Designing a minibinder against a peptidyl-prolyl cis-trans isomerase

The binder covered a surface of loops and short helices on a peptidyl-prolyl cis-trans isomerase from Candidatus Ornithobacterium hominis, where leucines, isoleucines and tyrosines lay among exposed backbone groups. The starting design had 70 residues and three helices. All structures and outcomes here came from computational prediction, not from experiment.

Target sequence: MEYSKQINRNLNDAENQKIQTYIKNQNLKFIETNSGFYMTPTDLSGNLPQEGDEVTFRYGVENLEKEIIYNEEEIGDLEIELGKSLIPIGLEYALKRMSPGETASVILPSGLAYALQGDGKKIKADEVLVFKLKLKEIQSK

Starting binder: SLEAELRAKYEEAYRLLEELAEANGYSPGLIEISKHVKSEEELSPESREKLERIYELRKEIAAIFEEMLQ

Modelled complex:
Amino acid sequence: MEYSKQINRNLNDAENQKIQTYIKNQNLKFIETNSGFYMTPTDLSGNLPQEGDEVTFRYGVENLEKEIIYNEEEIGDLEIELGKSLIPIGLEYALKRMSPGETASVILPSGLAYALQGDGKKIKADEVLVFKLKLKEIQSK
Amino acid sequence: SLEAELRAKYEEAYRLLEELAEANGYSPGLIEISKHVKSEEELSPESREKLERIYELRKEIAAIFEEMLQ
């Protein structure tokens, strides 16, 4: 038990270390969210989507070396219901911190993205990902 | 441990996603599956149960991850 817990903590520390190094090399300020991911500041006083809302958004994906994995045109516009979607759970959390029209850079630890198996295409297992996220519209229930 | 729980739930979710995709002829990948599921009303009861379990697992994973930060 002690050994297993320490190993898991070390894995989280390794990803966090990579994230801190990435942030240090950016010209952008990142905040640490209560959910364990990082994103550029947004207007939290605005119209924020809630669980059950439908949202329209798009994003691009890069790794921590700024290599593009998916561009925004490849992804296209996505419409989801928050709480009933198959996008990375960290993206749902990031969308809840954004108002329509905002963009953000969102850094997801692998546990909030594609974790153990990747996406079966270009995203590999255990990767920390940077999402260039754009929220377009909220349709409240 | 919380980390072991997290891994187990991710493994279940990925298995269900693979099964959902295979049963319905979807291209692999969360993004592709998400587009197909959103646009299709005619999932079998079995596929619908897998989808609902995946939604539940995603919420459980998030809760565990937040707990690990405490």
């Amino acid at each position: 038990m002690e050994y297993s817990k320490q190993i898991n903590r070390n894995l989280n520390d390794a990803e966090n270390q990579k994230i801190q190094t990435y942030i240090k090399n950016q010209n952008l300020k990142f905040i640490e969210t209560n959910s364990g991911f990082y994103m550029t500041p947004t207007d939290l006083s605005g119209n924020l989507p809630q669980e059950g809302d439908e949202v329209t958004f798009r994003y691009g994906v890069e790794n921590l070396e700024k290599e593009i994995i998916y561009n925004e045109e490849e992804i296209g516009d996505l419409e989801i219901e928050l709480g009933k979607s198959l996008i990375p759970i960290g993206l749902e959390y990031a969308l809840k911190r954004m108002s329509p029209g905002e963009t953000a850079s969102v850094i997801l630890p692998s546990g909030l993205a594609y974790a153990l198996q990747g996406d079966g295409k270009k995203i590999k297992a255990d990767e920390v990902l940077v999402f260039k996220l754009k929220l377009k519209e909220i349709q409240s229930k | 441990s919380l980390e072991a729980e997290l891994r187990a739930k991710y493994e279940e979710a990925y298995r269900l996603l693979e099964e959902l995709a295979e049963a319905n002829g979807y291209s692999p990948g969360l993004i592709e599956i998400s587009k197909h599921v959103k646009s299709e009303e005619e999932l079998s009861p079995e596929s619908r149960e897998k989808l609902e379990r995946i939604y539940e697992l995603r919420k459980e994973i998030a809760a565990i991850f937040e707990e690990m930060l405490q």

Each variant carried mutations in the binder and was compared with the running best, initially the starting design.

The first variant changed arginine 7 to glutamate and arginine 58 to valine, and the predicted effect was negative. No reliable binding arrangement emerged. In helix 1, Arg7 had rested on target Leu116, while Arg58 in helix 3 had hydrogen-bonded to the backbone of target Ser85 and Ile87. Valine's side chain cannot make such bonds, a plausible but unisolated cause.

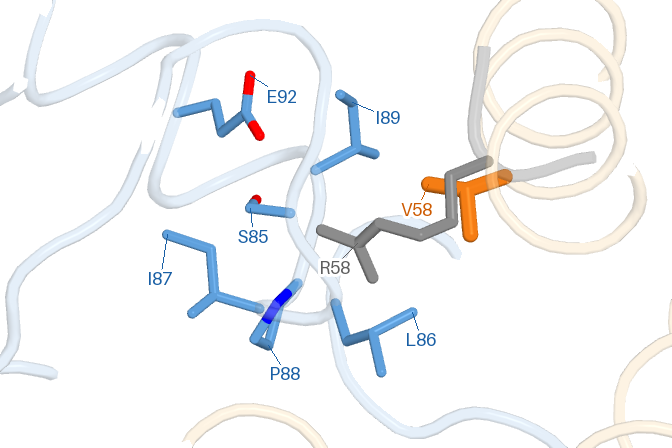
Arginine 58 to valine near target Ser85, Ile87 and Glu92, with the old side chain gray, the new one orange and target residues blue. In every panel, a dashed line is a polar contact in that particular model; only those that persist from model to model count as bonds in the text.

Lysine 38 to histidine, leucine 51 to isoleucine and methionine 68 to arginine were together predicted to be tolerated. The loop residue His38 bonded to the backbone of target Glu79, and Arg68 reached target Arg9, but Ile51 lost the leucine's contact with target Leu86. Gains and losses may have cancelled, and the running best stayed.

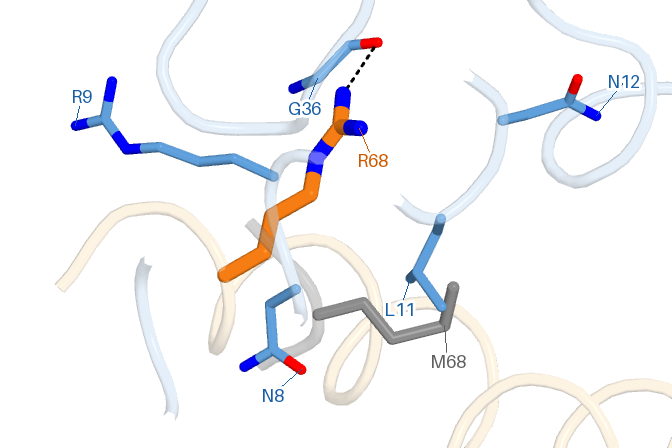
Methionine 68 to arginine near target Arg9 and Leu11.

Changing tyrosine 55 to alanine and alanine 62 to glutamate was predicted to be damaging, leaving the binder's placement uncertain. On helix 3, Tyr55 had covered target Lys84, Ser85 and Leu86, and Ala62 had fitted against target Ile89 and Tyr93. Either removing the ring or pushing a charge into that greasy spot could have been responsible.

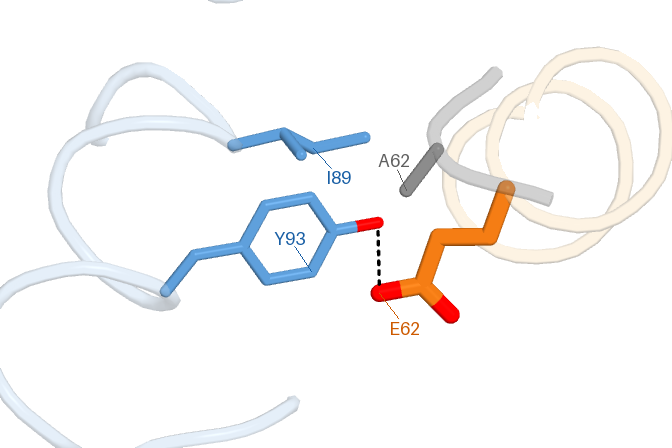
Alanine 62 to glutamate beside target Ile89 and Tyr93.

Arginine 7 to aspartate with tyrosine 10 to phenylalanine had a neutral predicted effect and was not kept. Asp7 only grazed target Leu116. Phe10 still leaned on that leucine but, lacking a hydroxyl, lost the bond to the backbone of target Gly111, which therefore seemed dispensable.

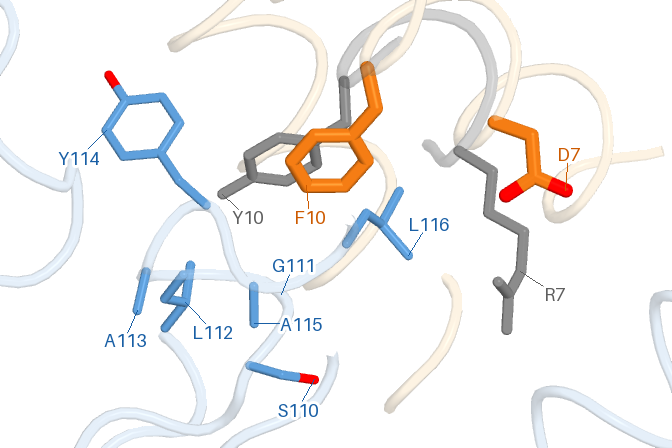
Tyrosine 10 to phenylalanine and arginine 7 to aspartate near target Gly111 and Leu116.

For leucine 30 to isoleucine, leucine 51 to serine and tyrosine 55 to arginine, the predicted effect was negative. The complex could not be modelled with confidence. Leu30 in helix 2 had touched target Tyr114, and the other two residues target Leu86, so several hydrophobic contacts were disturbed at once.

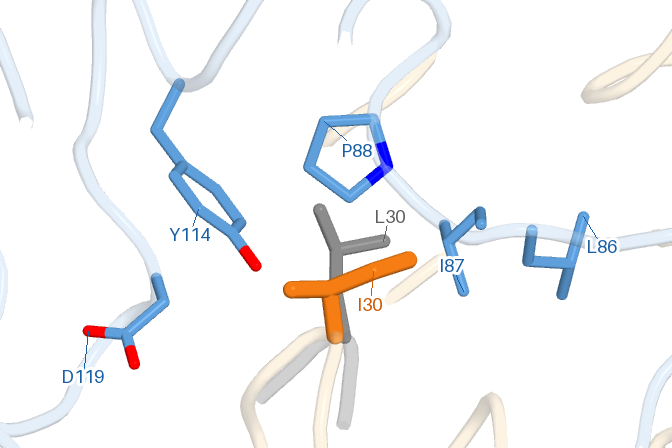
Leucine 30 to isoleucine near target Leu86, Tyr114 and Asp119.

Tyrosine 14 to arginine, proline 28 to glycine and tyrosine 55 to arginine were predicted to be tolerated, without replacing the running best. Arg14 lost the bond to the backbone of target Gly118, and Gly28 remained marginal. Arg55 gave up target Ser85 and Leu86 but bonded to the backbone of target Lys84, suggesting that it alone did not explain the preceding result.

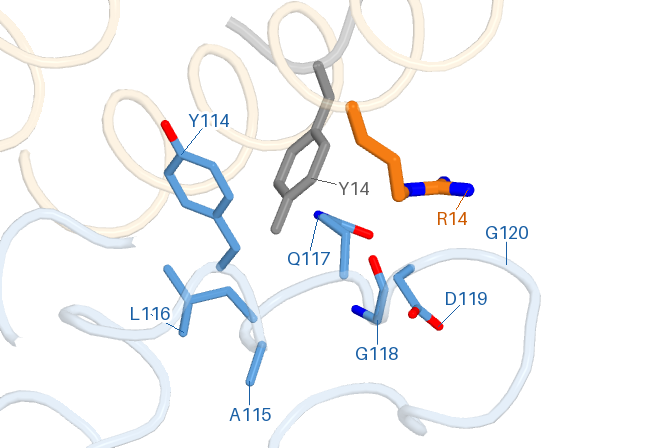
Tyrosine 14 to arginine near target Gln117 and Gly118.

Alone, tyrosine 14 to glutamine left the prediction about the same. Gln14 traded the backbone bond at target Gly118 for a hydrogen bond to target Gln117. This site apparently accepted varied polar side chains, and the running best kept tyrosine.

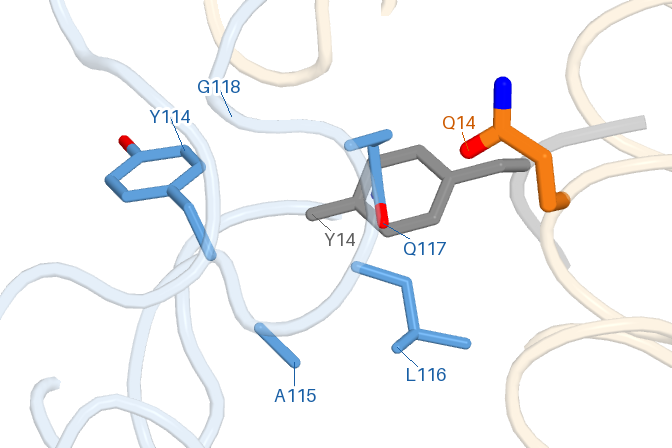
Tyrosine 14 to glutamine beside target Gln117 and Gly118.

Leucine 17 to methionine with isoleucine 61 to methionine was predicted to be highly advantageous and became the running best. In helix 1, Met17 kept target Leu86 and also reached Tyr114, as a longer, flexible hydrophobic chain might. Met61 in helix 3 made no lasting contact. Elsewhere, binder Arg7 gained a salt bridge to target Asp126 and a bond to the backbone of Leu116. Neither methionine was tested alone.

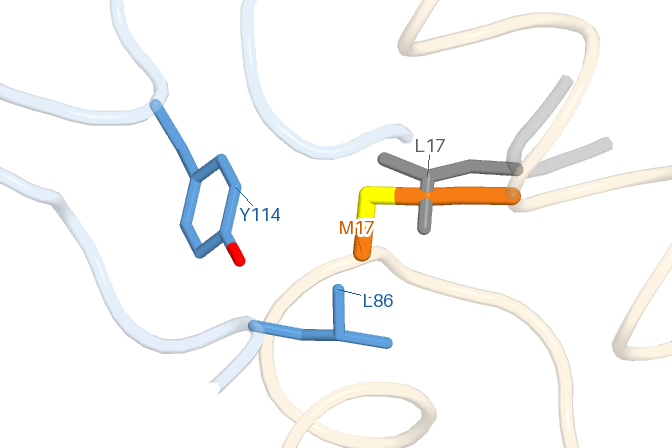
Leucine 17 to methionine beside target Leu86 and Tyr114.

Next came glutamate 3 to asparagine and methionine 17 to valine, with a strongly negative predicted effect. Asn3 lost target Leu11, Val17 reached neither target Leu86 nor Tyr114, and binder Arg7 lost its backbone bond. Valine was probably too short, although the mutation at position 3 may have contributed.

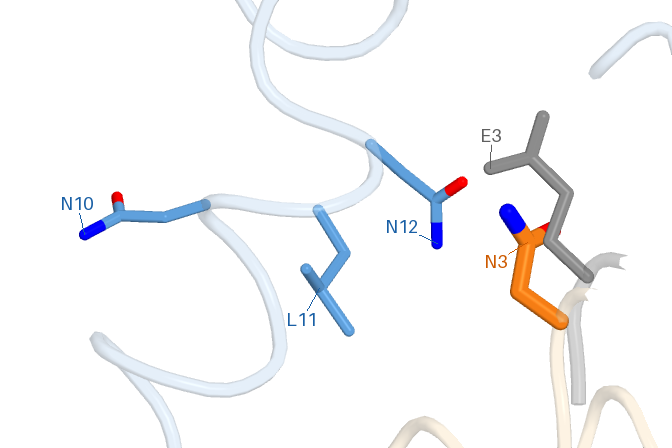
Glutamate 3 to asparagine near target Asn10, Leu11 and Asn12.

Phenylalanine 65 to tryptophan was predicted to be advantageous and was carried forward. Near the end of helix 3, the larger ring retained target Pro109, Gly111 and Leu112, added Leu11 and Gly36, and bonded to the backbone of Ser35. Tryptophan likely suited the site by combining a broad nonpolar face with a hydrogen-bond donor.

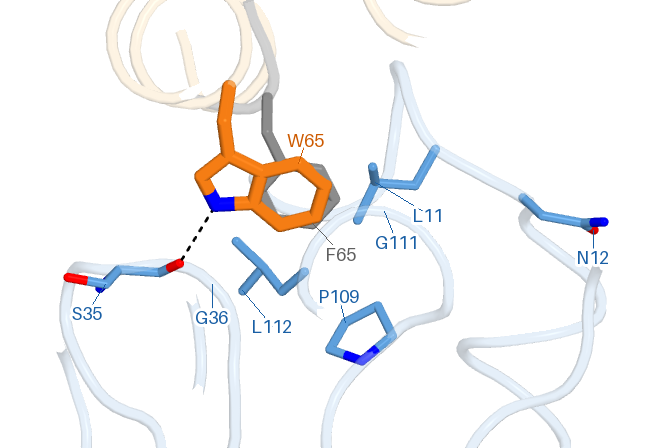
Phenylalanine 65 to tryptophan among target Leu11, Ser35, Gly36, Pro109 and Leu112.

The predicted effect of tyrosine 10 to phenylalanine, glutamate 11 to alanine and serine 34 to alanine was positive, giving a new running best. Phe10 lost the bond to target Gly111 but spread over Tyr114, Leu116 and Gln117. Ala11 remained peripheral, and Ala34 in helix 2 kept target Leu86 and Ile87, perhaps suiting them better without a hydroxyl. Phe10 had earlier appeared in a neutral variant, and credit here belonged to the set.

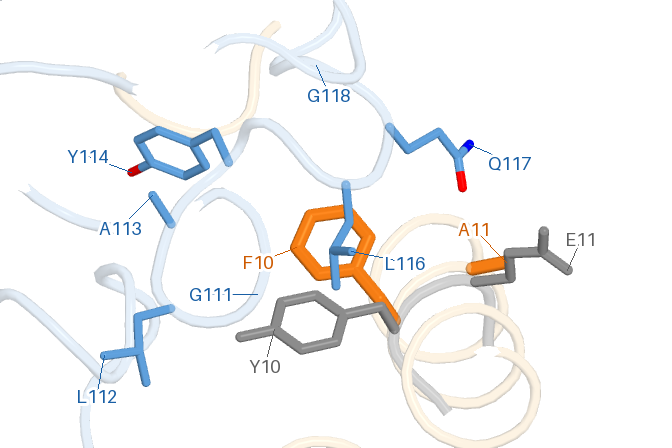
Tyrosine 10 to phenylalanine and glutamate 11 to alanine near target Tyr114, Leu116 and Gln117.

Alanine 11 to glutamine was predicted to be tolerated but was not adopted. Both side chains merely brushed target Gln117, consistent with a position at the rim of the interface.

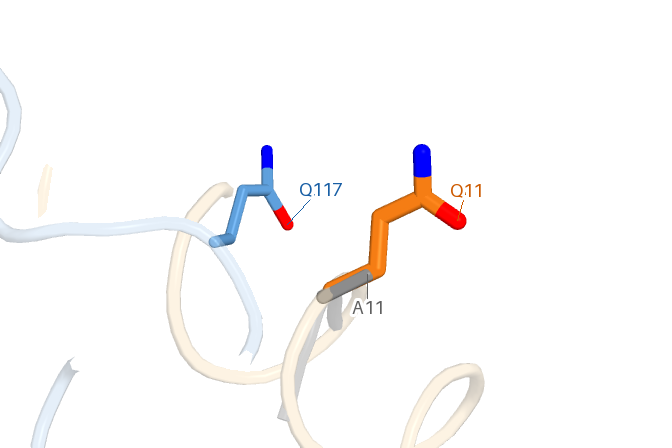
Alanine 11 to glutamine near target Gln117.

Combining alanine 34 to valine, arginine 58 to lysine and tryptophan 65 to arginine was predicted to be severely damaging. Val34 added target Leu78. Lys58 preserved the arginine's hydrogen bonds and its salt bridge to target Glu92, while shifting off Leu86. Arg65 bonded to the backbone of target Gly36 but lost Leu11, Ser35 and Gly111, making the missing ring a likely contributor.

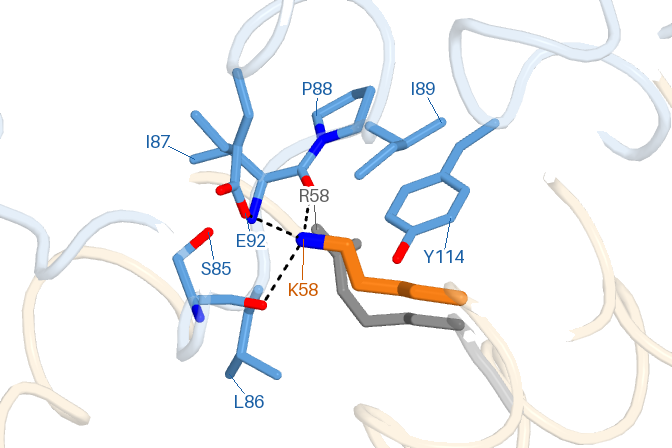
Arginine 58 to lysine near target Ser85, Ile87, Glu92 and Tyr114.

With alanine 11 to lysine and isoleucine 31 to arginine, the predicted effect was sharply negative. Lys11 stayed peripheral. In helix 2, Arg31 kept target Tyr70 and Ile75 but lost Tyr114, and binder Leu30 lost its backbone bond to target Asp119. Since position 11 had accepted other residues, a charge in the hydrophobic site at 31 was the likelier cause.

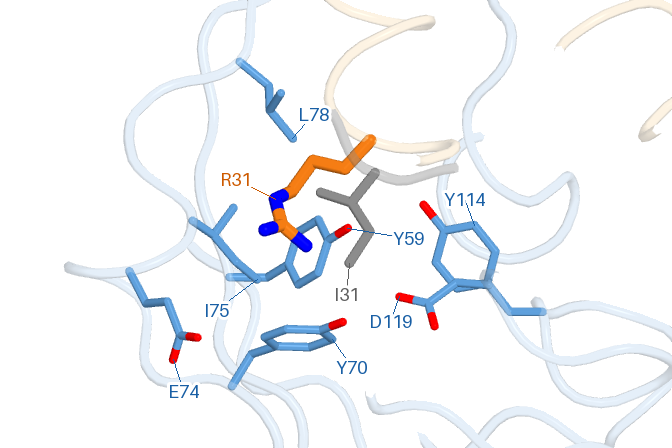
Isoleucine 31 to arginine among target Tyr70, Ile75 and Tyr114.

Arginine 58 to glycine, made alone, was predicted to be damaging. It removed the hydrogen bonds to target Ser85 and Ile87, the contact with Leu86 and the salt bridge to Glu92, and nearby binder residues lost contacts too. The arginine appeared to anchor this loop, though glycine may also have loosened helix 3.

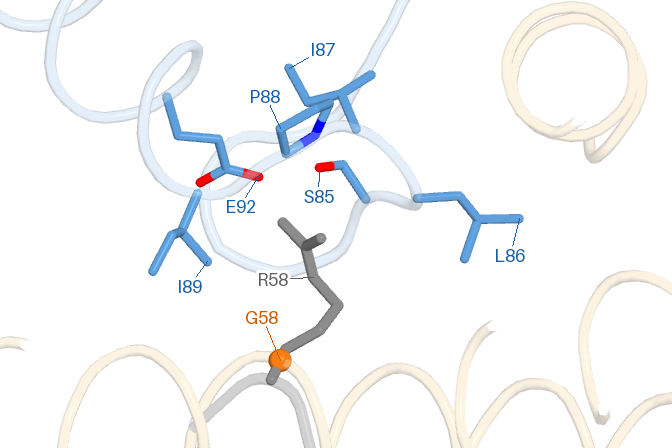
Arginine 58 to glycine near target Ser85, Leu86, Ile87 and Glu92.

Phenylalanine 10 to threonine together with tryptophan 65 to glutamine had a large negative predicted effect. Thr10 retained only target Leu116, while Gln65 kept target Leu112 and bonded to the backbone of Gly111. Smaller polar groups apparently could not replace the coverage of the two rings.

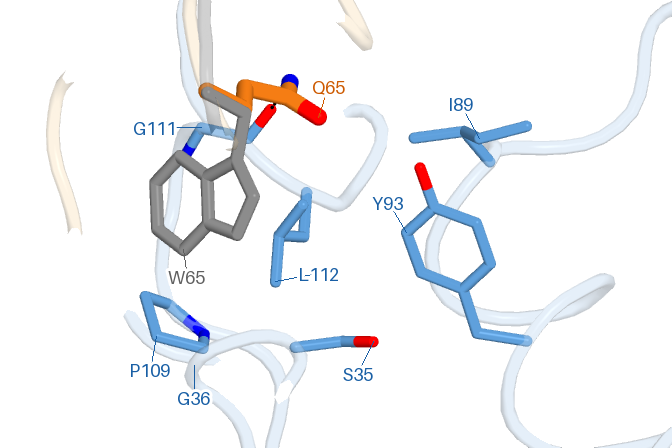
Tryptophan 65 to glutamine near target Ser35, Pro109, Gly111 and Leu112.

Leucine 30 to phenylalanine, isoleucine 54 to histidine and arginine 58 to glutamine were predicted to be very damaging. Phe30 still touched target Tyr114 and Asp119 but lost the backbone bond to the latter. His54 set a polar ring against target Leu86, and Gln58 kept only the bond to target Ile87. The drop exceeded that for glycine 58 alone, hinting that the other mutations mattered too.

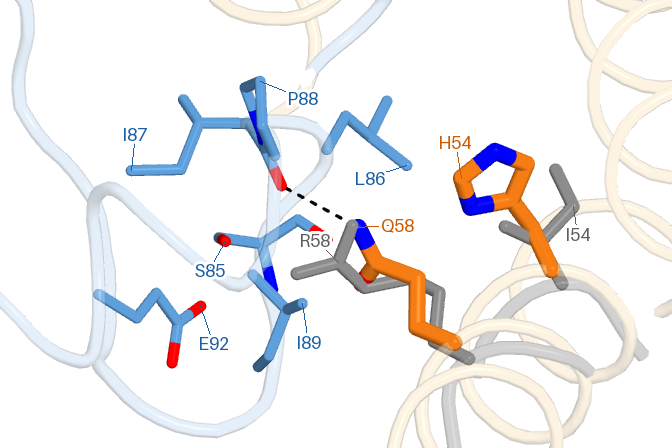
Arginine 58 to glutamine and isoleucine 54 to histidine near target Leu86, Ile87 and Glu92.

The overall best design carried Phe10, Ala11, Met17, Ala34, Met61 and Trp65. It was predicted to be far better than the start, with a confidently modelled interface.

Final binder: SLEAELRAKFAEAYRLMEELAEANGYSPGLIEIAKHVKSEEELSPESREKLERIYELRKEMAAIWEEMLQ

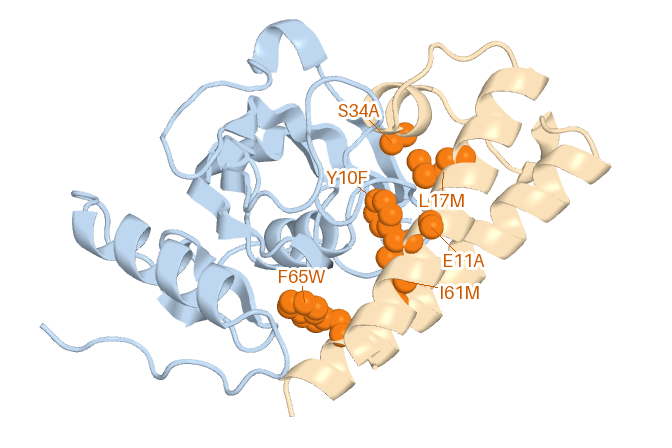
The final complex, with the target pale blue, the binder pale orange and side chains that differ from the start as orange spheres.

The predictions favored a binder that surrounded target Leu86 with nonpolar side chains, including Met17, Ala34 and Ile54, and met target Tyr114 with Phe10, Leu30 and Ile31. The clearest evidence, from single mutations, supported tryptophan at binder position 65, for the patch around target Pro109 and Leu112, and arginine at 58, for the backbone of target Ser85 and Ile87 and the charge of Glu92. Binder positions 11 and 14 allowed more variety.

The predictions argued against removing the side chain at binder position 58. Less certainly, because these mutations came in combinations, they disfavored shortening 17, replacing the rings at 10 and 65 with polar groups, and placing charges at 31 or 62, where the target offered hydrophobic surface.